# Changes to a minibinder for the copper chaperone PCu(A)C

The target was the copper chaperone PCu(A)C from Acidimicrobiales.

Target sequence: MGRRSLRLGGHVKPARRLTLIAAGAVLAGCAQTANAPSTLTVDRARVGATPAGADAAAYFDIRAGGDDRLTGAVTDAAARASLHEMRDADGGGIMTQVDAVDLPAGIEVRFEPFGDHVMLEDLERDLRPGDNVTITLSFADHASIDVEATVVALVDLAEENR

Starting binder: GILEAAEEAAERLREVGKDKLAEAVEEYRDLLEEREDEMSEEIKELIEQALKIIENNADKVSENRVANQFRILREKGIPTKIDIYKLRGAIL

In silico complex, binder last:
Amino acid sequence: MGRRSLRLGGHVKPARRLTLIAAGAVLAGCAQTANAPSTLTVDRARVGATPAGADAAAYFDIRAGGDDRLTGAVTDAAARASLHEMRDADGGGIMTQVDAVDLPAGIEVRFEPFGDHVMLEDLERDLRPGDNVTITLSFADHASIDVEATVVALVDLAEENR
Amino acid sequence: GILEAAEEAAERLREVGKDKLAEAVEEYRDLLEEREDEMSEEIKELIEQALKIIENNADKVSENRVANQFRILREKGIPTKIDIYKLRGAIL
């Protein structure tokens, strides 16, 4: 996977170094490069329409510039959130709750219906098609990112991969 | 109807080797045959929709989570809307 999405990279503005070597030979860029956060983009965030008190799955595509892990999610729309991963097993795979989902460098990791997802548990309000939900995603090696998810009907999610 | 949707989903699940889930759906179909007239039209439509999604995506659904949700629904008898949305979350 050679393409990288750089538009949504999380950002942290830290710092850099200067050396006493002649100006043309060594630049402070080495320190800036050492402190630059890896890029990370999240696209196509959407959540299944779900009434208050039930659980809604959230989906998105993540591409990390360096190896990383998705470690958590929070939203004001739900009491809690958990990470779920489809594991290959005889007879069609097993969905299991995990502490983290790996994000290998440069690989687009898709959270999609029938696959990996974030479960928004015990919704605090109804989520209806057309609503928006802000989800804050946490990472092992990148600053948290706020994503805006569009609420979509179940049938539309089920048909995405047909 | 809803009984036909359950039968078609179970048939498709057996075709892809998900026999435990197919059995769970067949057992739920028996409950539906006895009690669907006690359910609201909204509940029946949501159940039918879920069964059609399973039929159309039988090779992709998680057998363990979805079968467990059908067991829970069967034990509840007449489900609430929230119960059906929990089945929906397990399917997707």

All structures and outcomes here are computer predictions, not laboratory measurements.

## Step 1

Under N57F, K60T and E63Q, the binder's predicted affinity moved far downward. Its Asn57 and Lys60, in helix 3, had rested against target Phe114, while Glu63 only grazed target Gly93. The variant could not be placed reliably. Disturbing the surroundings of Phe114 was a plausible cause, and the starting design was kept.

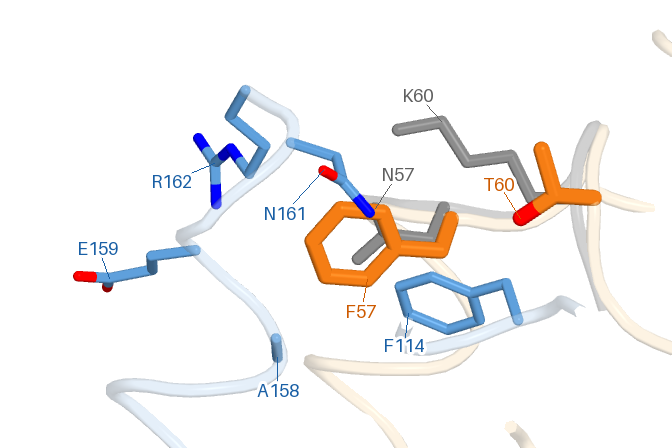
N57F and K60T overlaid on the earlier pose near target Phe114 and Ala158, with old side chains gray, new ones orange and target residues blue. In every panel, a dashed line is a polar contact in that particular model; some don't hold up in repeat predictions, and the text doesn't count them.

## Step 2

Following N57R, Y85E and R88I, predicted affinity decreased sharply relative to the starting design. Binder Arg57 still met target Phe114 and added hydrogen bonds to the backbone of Ala158 and Glu160. In binder helix 5, Ile88 kept the contact with target Leu154, but Glu85 reached only Pro51, where tyrosine had also covered Thr50. Trading a broad ring for a charge may have outweighed the new bonds.

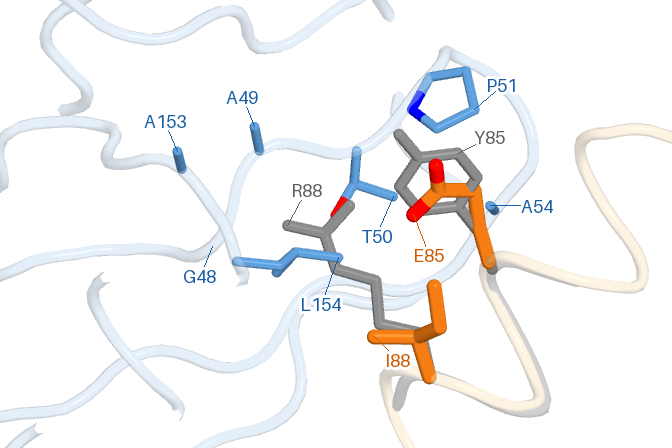
Y85E and R88I beside target Thr50, Pro51 and Leu154.

## Step 3

Q49R, V61L and R65K brought a large predicted loss in complex formation. Binder Gln49 had brushed target Val155, while Val61 lay against Phe114 and Arg65 against Met95. Although V61L and R65K were conservative, no dependable binding geometry emerged, and the cause could not be assigned.

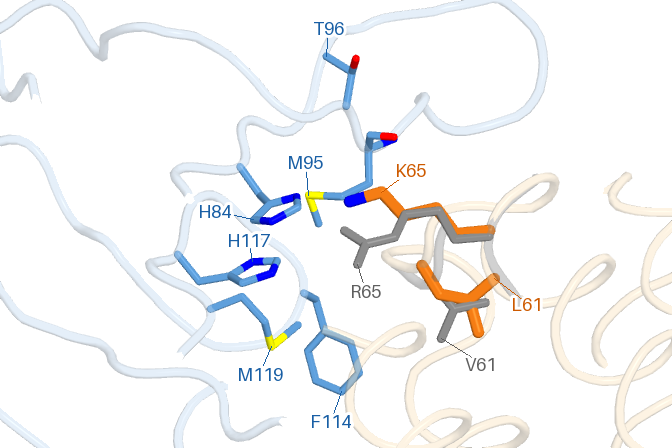
R65K and V61L overlaid on the earlier pose near target Met95 and Phe114.

## Step 4

Under E7R and K52R, predicted affinity hardly moved. These positions, in binder helices 1 and 3, made no lasting target contact before or after. Binder Arg65 newly met target His84, without evident benefit, and the starting design stayed.

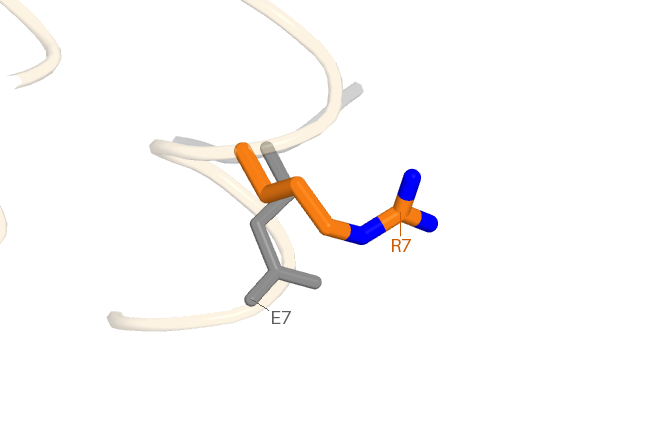
E7R, with no target residue near enough to be drawn.

## Step 5

Following E33K and R88F, predicted affinity increased over the starting design. Binder position 33, in helix 2, stayed clear of the target. Phe88 lay against target Leu154 as arginine had, but an uncharged ring probably suited that nonpolar side chain better, though its effect was not isolated. Both changes were carried forward into the best design so far.

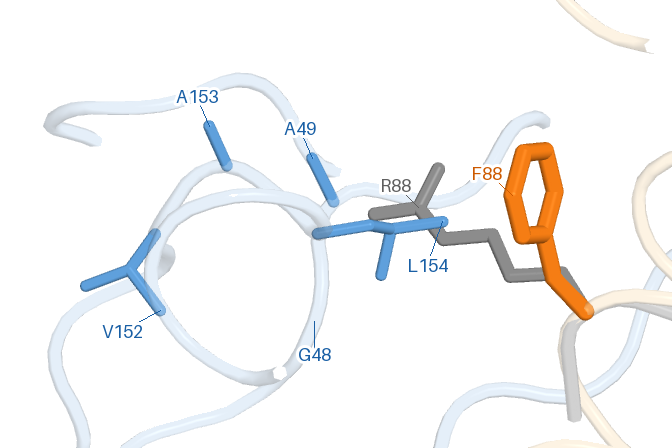
R88F beside target Ala49 and Leu154.

## Step 6

The modelled consequence of N57M, Y85L and L92Q was a large loss of affinity. Binder Asn57 had touched target Phe114, and Tyr85 had covered Thr50, Pro51 and Leu154. The binder's terminal Leu92 had nestled among target Phe114, Leu154 and Ala158, its backbone hydrogen-bonded to Tyr59 and Phe114. The variant had no reliable placement, perhaps because several supports were altered together.

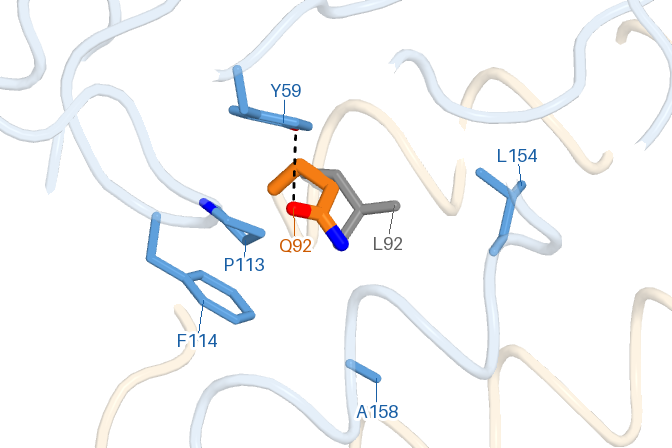
L92Q among target Tyr59, Phe114, Leu154 and Ala158.

## Step 7

Under E63D and I82R, predicted affinity stayed about level with the best design so far. Binder Asp63 remained marginal, near target Gly91. Arg82 kept isoleucine's contact with target Ala54 and added packing and a hydrogen bond at the Gly53 backbone. Binder Ile53, meanwhile, lost touch with target Phe114, possibly offsetting any benefit. Neither change was kept.

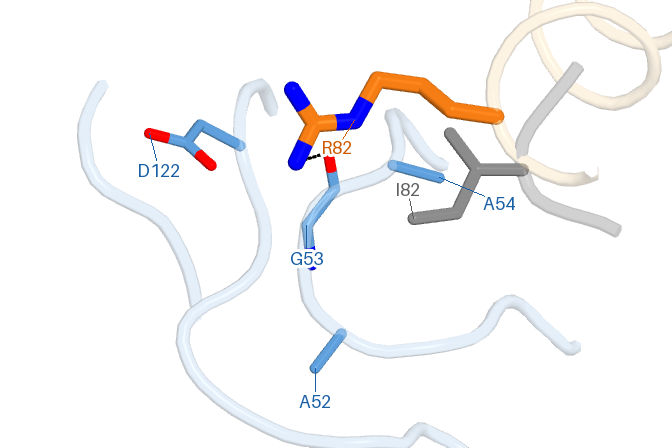
I82R beside target Gly53 and Ala54.

## Step 8

Following N57F and L92E, predicted affinity fell steeply against the best design so far, and the complex could not be modelled with confidence. Both binder positions had touched target Phe114. Glutamate at 92 would have brought charge into a nonpolar site, a likely penalty, but N57F had also featured in the loss at step 1.

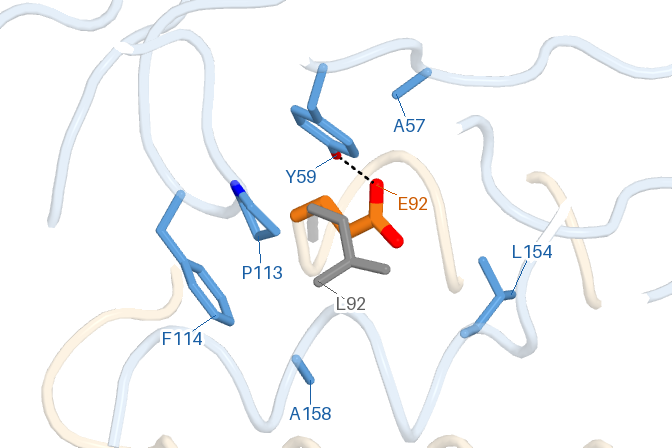
L92E near target Phe114, Leu154 and Ala158.

## Step 9

K81R, I91F and L92F produced a large predicted loss in binding. Binder positions 81 and 91 still only skimmed target Pro51 and Phe114, respectively. Phe92 kept leucine's packing partners, but its backbone bonded to target His117 instead of Tyr59 and Phe114, and binder Ile53 left Phe114. The bulkier rings may have shifted the chain end, suggesting that shape mattered alongside hydrophobicity.

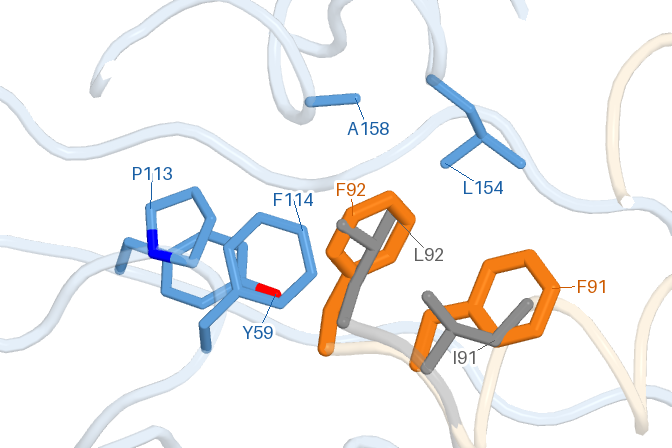
L92F and I91F near target Tyr59, Phe114 and Leu154.

## Step 10

Under D30E, S62Y and G89I, predicted affinity moved upward. Binder position 30 stayed away from the target. In the loop after helix 3, Ser62 had barely reached the surface, whereas Tyr62 lay against target Met86, Gly92, Gly93 and Phe114 and hydrogen-bonded to the Phe114 backbone. In helix 5, Gly89 had only grazed target Met119, whereas Ile89 covered Asp55, Ala56 and Ala57.

Both larger side chains appeared to fill unused space, though their contributions could not be separated. Binder Ile53 again lost target Phe114, so that contact seemed dispensable. All three changes entered the best design so far.

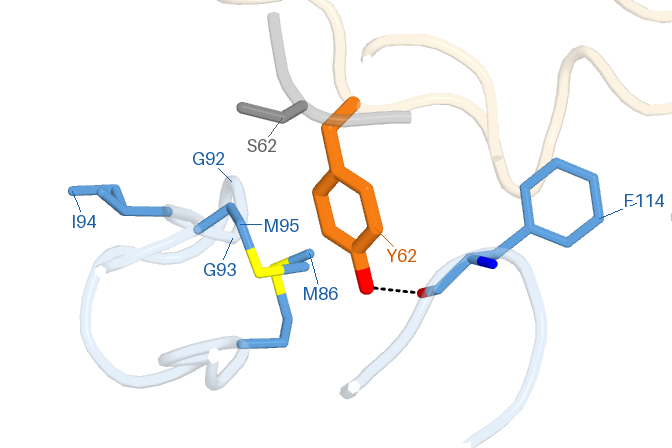
S62Y beside target Met86, Gly92, Gly93 and Phe114.

## Step 11

Following N57L, R65Y and Y85F, predicted affinity dropped far below that of the best design so far. Binder Leu57 added target Ala158 and Arg162 to its Phe114 contact, Tyr65 stayed on Met95, and Lys60 gained Asn161. However, Phe85, lacking tyrosine's hydroxyl, lost target Ala54, and Ile89 lost Ala57. These modest shifts did not readily explain so large a fall.

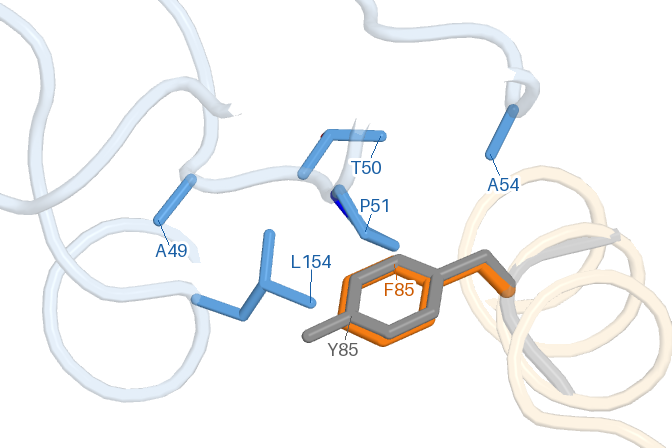
Y85F beside target Thr50, Pro51, Ala54 and Leu154.

## Step 12

I82A, Y85W and L92I led to a predicted loss in complex formation. Binder Ala82 no longer reached target Gly53, while Trp85 kept tyrosine's partners. Ile92 retained the backbone bond to target Phe114 but packed against Pro113 and Leu157 instead of Phe114, Leu154 and Ala158. Binder Ile89 also lost target Ala57. Isoleucine, branching closer to the backbone, may have fitted leucine's site poorly.

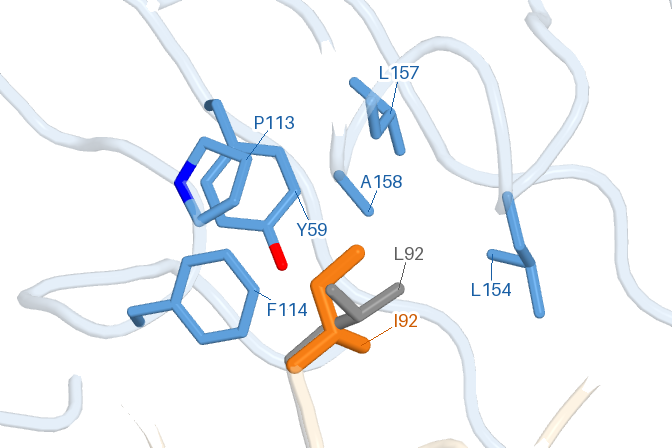
L92I near target Pro113, Phe114, Leu154 and Leu157.

## Step 13

Under N57Q and L92I, predicted affinity moved downward. Binder Gln57 kept target Phe114, reached Arg162 and hydrogen-bonded to the Ala158 backbone, while Ile53 gained Val155. Ile92 held on to target Phe114 but again lost Leu154 and Ala158, which suggested that leucine's reach across this site was valuable.

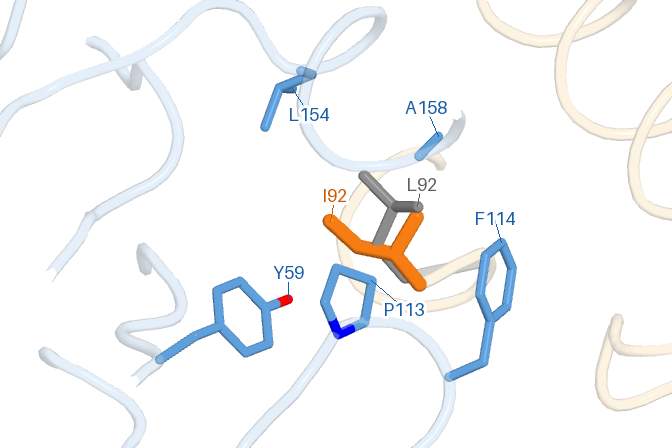
L92I near target Phe114, Leu154 and Ala158.

## Step 14

Following N57D, K60L and L92R, predicted affinity decreased greatly relative to the best design so far. All three original binder residues had touched target Phe114, and the variant found no convincing placement. New charges beside that nonpolar ring may have been costly.

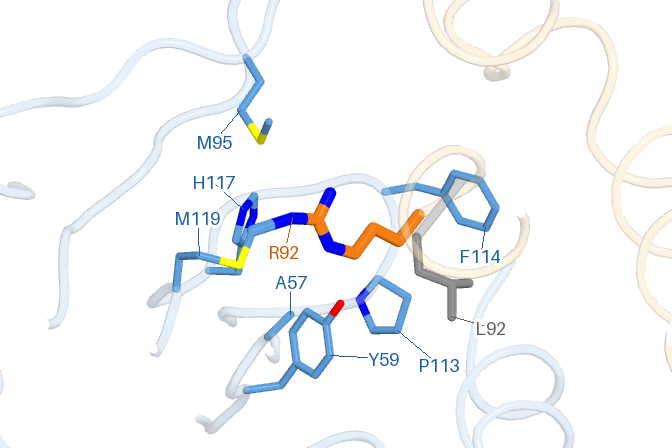
L92R near target Tyr59, Phe114 and His117.

## Step 15

The predicted result of Q49D, I53L and I82V was weaker binding. Binder Asp49 lost glutamine's faint contacts with target Leu154 and Val155. Leu53 only brushed target Val155 and Ala158, where isoleucine had sat against Ala158, and Val82 moved from Gly53 to Ala54. Looser packing against the target helix was a possible cause.

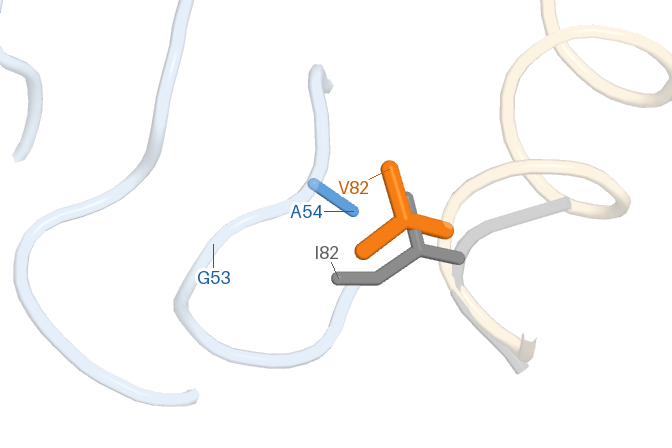
I82V beside target Gly53 and Ala54.

## What the predictions favored

The best design overall came from step 10 and carried D30E, E33K, S62Y, R88F and G89I. Its interface was modelled with confidence, and its predicted affinity was far above the starting design's.

Final binder: GILEAAEEAAERLREVGKDKLAEAVEEYRELLKEREDEMSEEIKELIEQALKIIENNADKVYENRVANQFRILREKGIPTKIDIYKLFIAIL

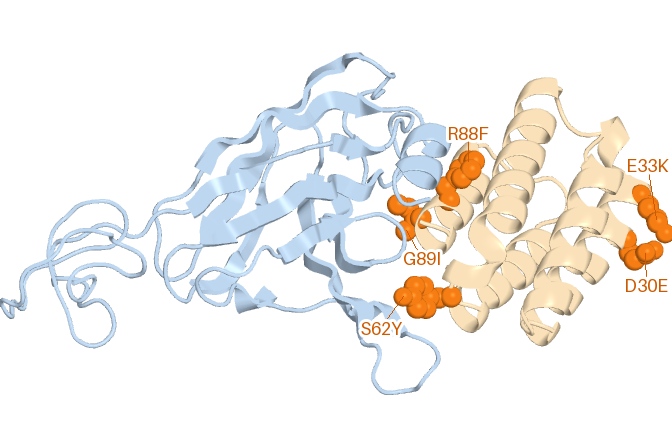
The final complex, with the target pale blue, the binder pale orange and side chains differing from the start as orange spheres.

The predictions favored close, largely nonpolar coverage of target Phe114 and Leu154. Binder Leu92 bridged them and hydrogen-bonded to Phe114 through its backbone. Around it, the preferred residues were an aromatic ring at 88 against target Leu154, tyrosine at 85 across Thr50 and Pro51, tyrosine at 62 between Met86 and Phe114, and isoleucine at 89 along Asp55 to Ala57. Binder Ile53, Asn57, Lys60 and Arg65 completed the surface against target Ala158, Phe114 and Met95, while position 82 tolerated arginine.

Every variant replacing binder Asn57, Tyr85 or Leu92 had lower predicted affinity, though none was changed alone. The predictions thus favored keeping these residues, avoiding polar, bulkier or differently branched side chains at 92, and filling vacant space rather than trading established packing for extra hydrogen bonds.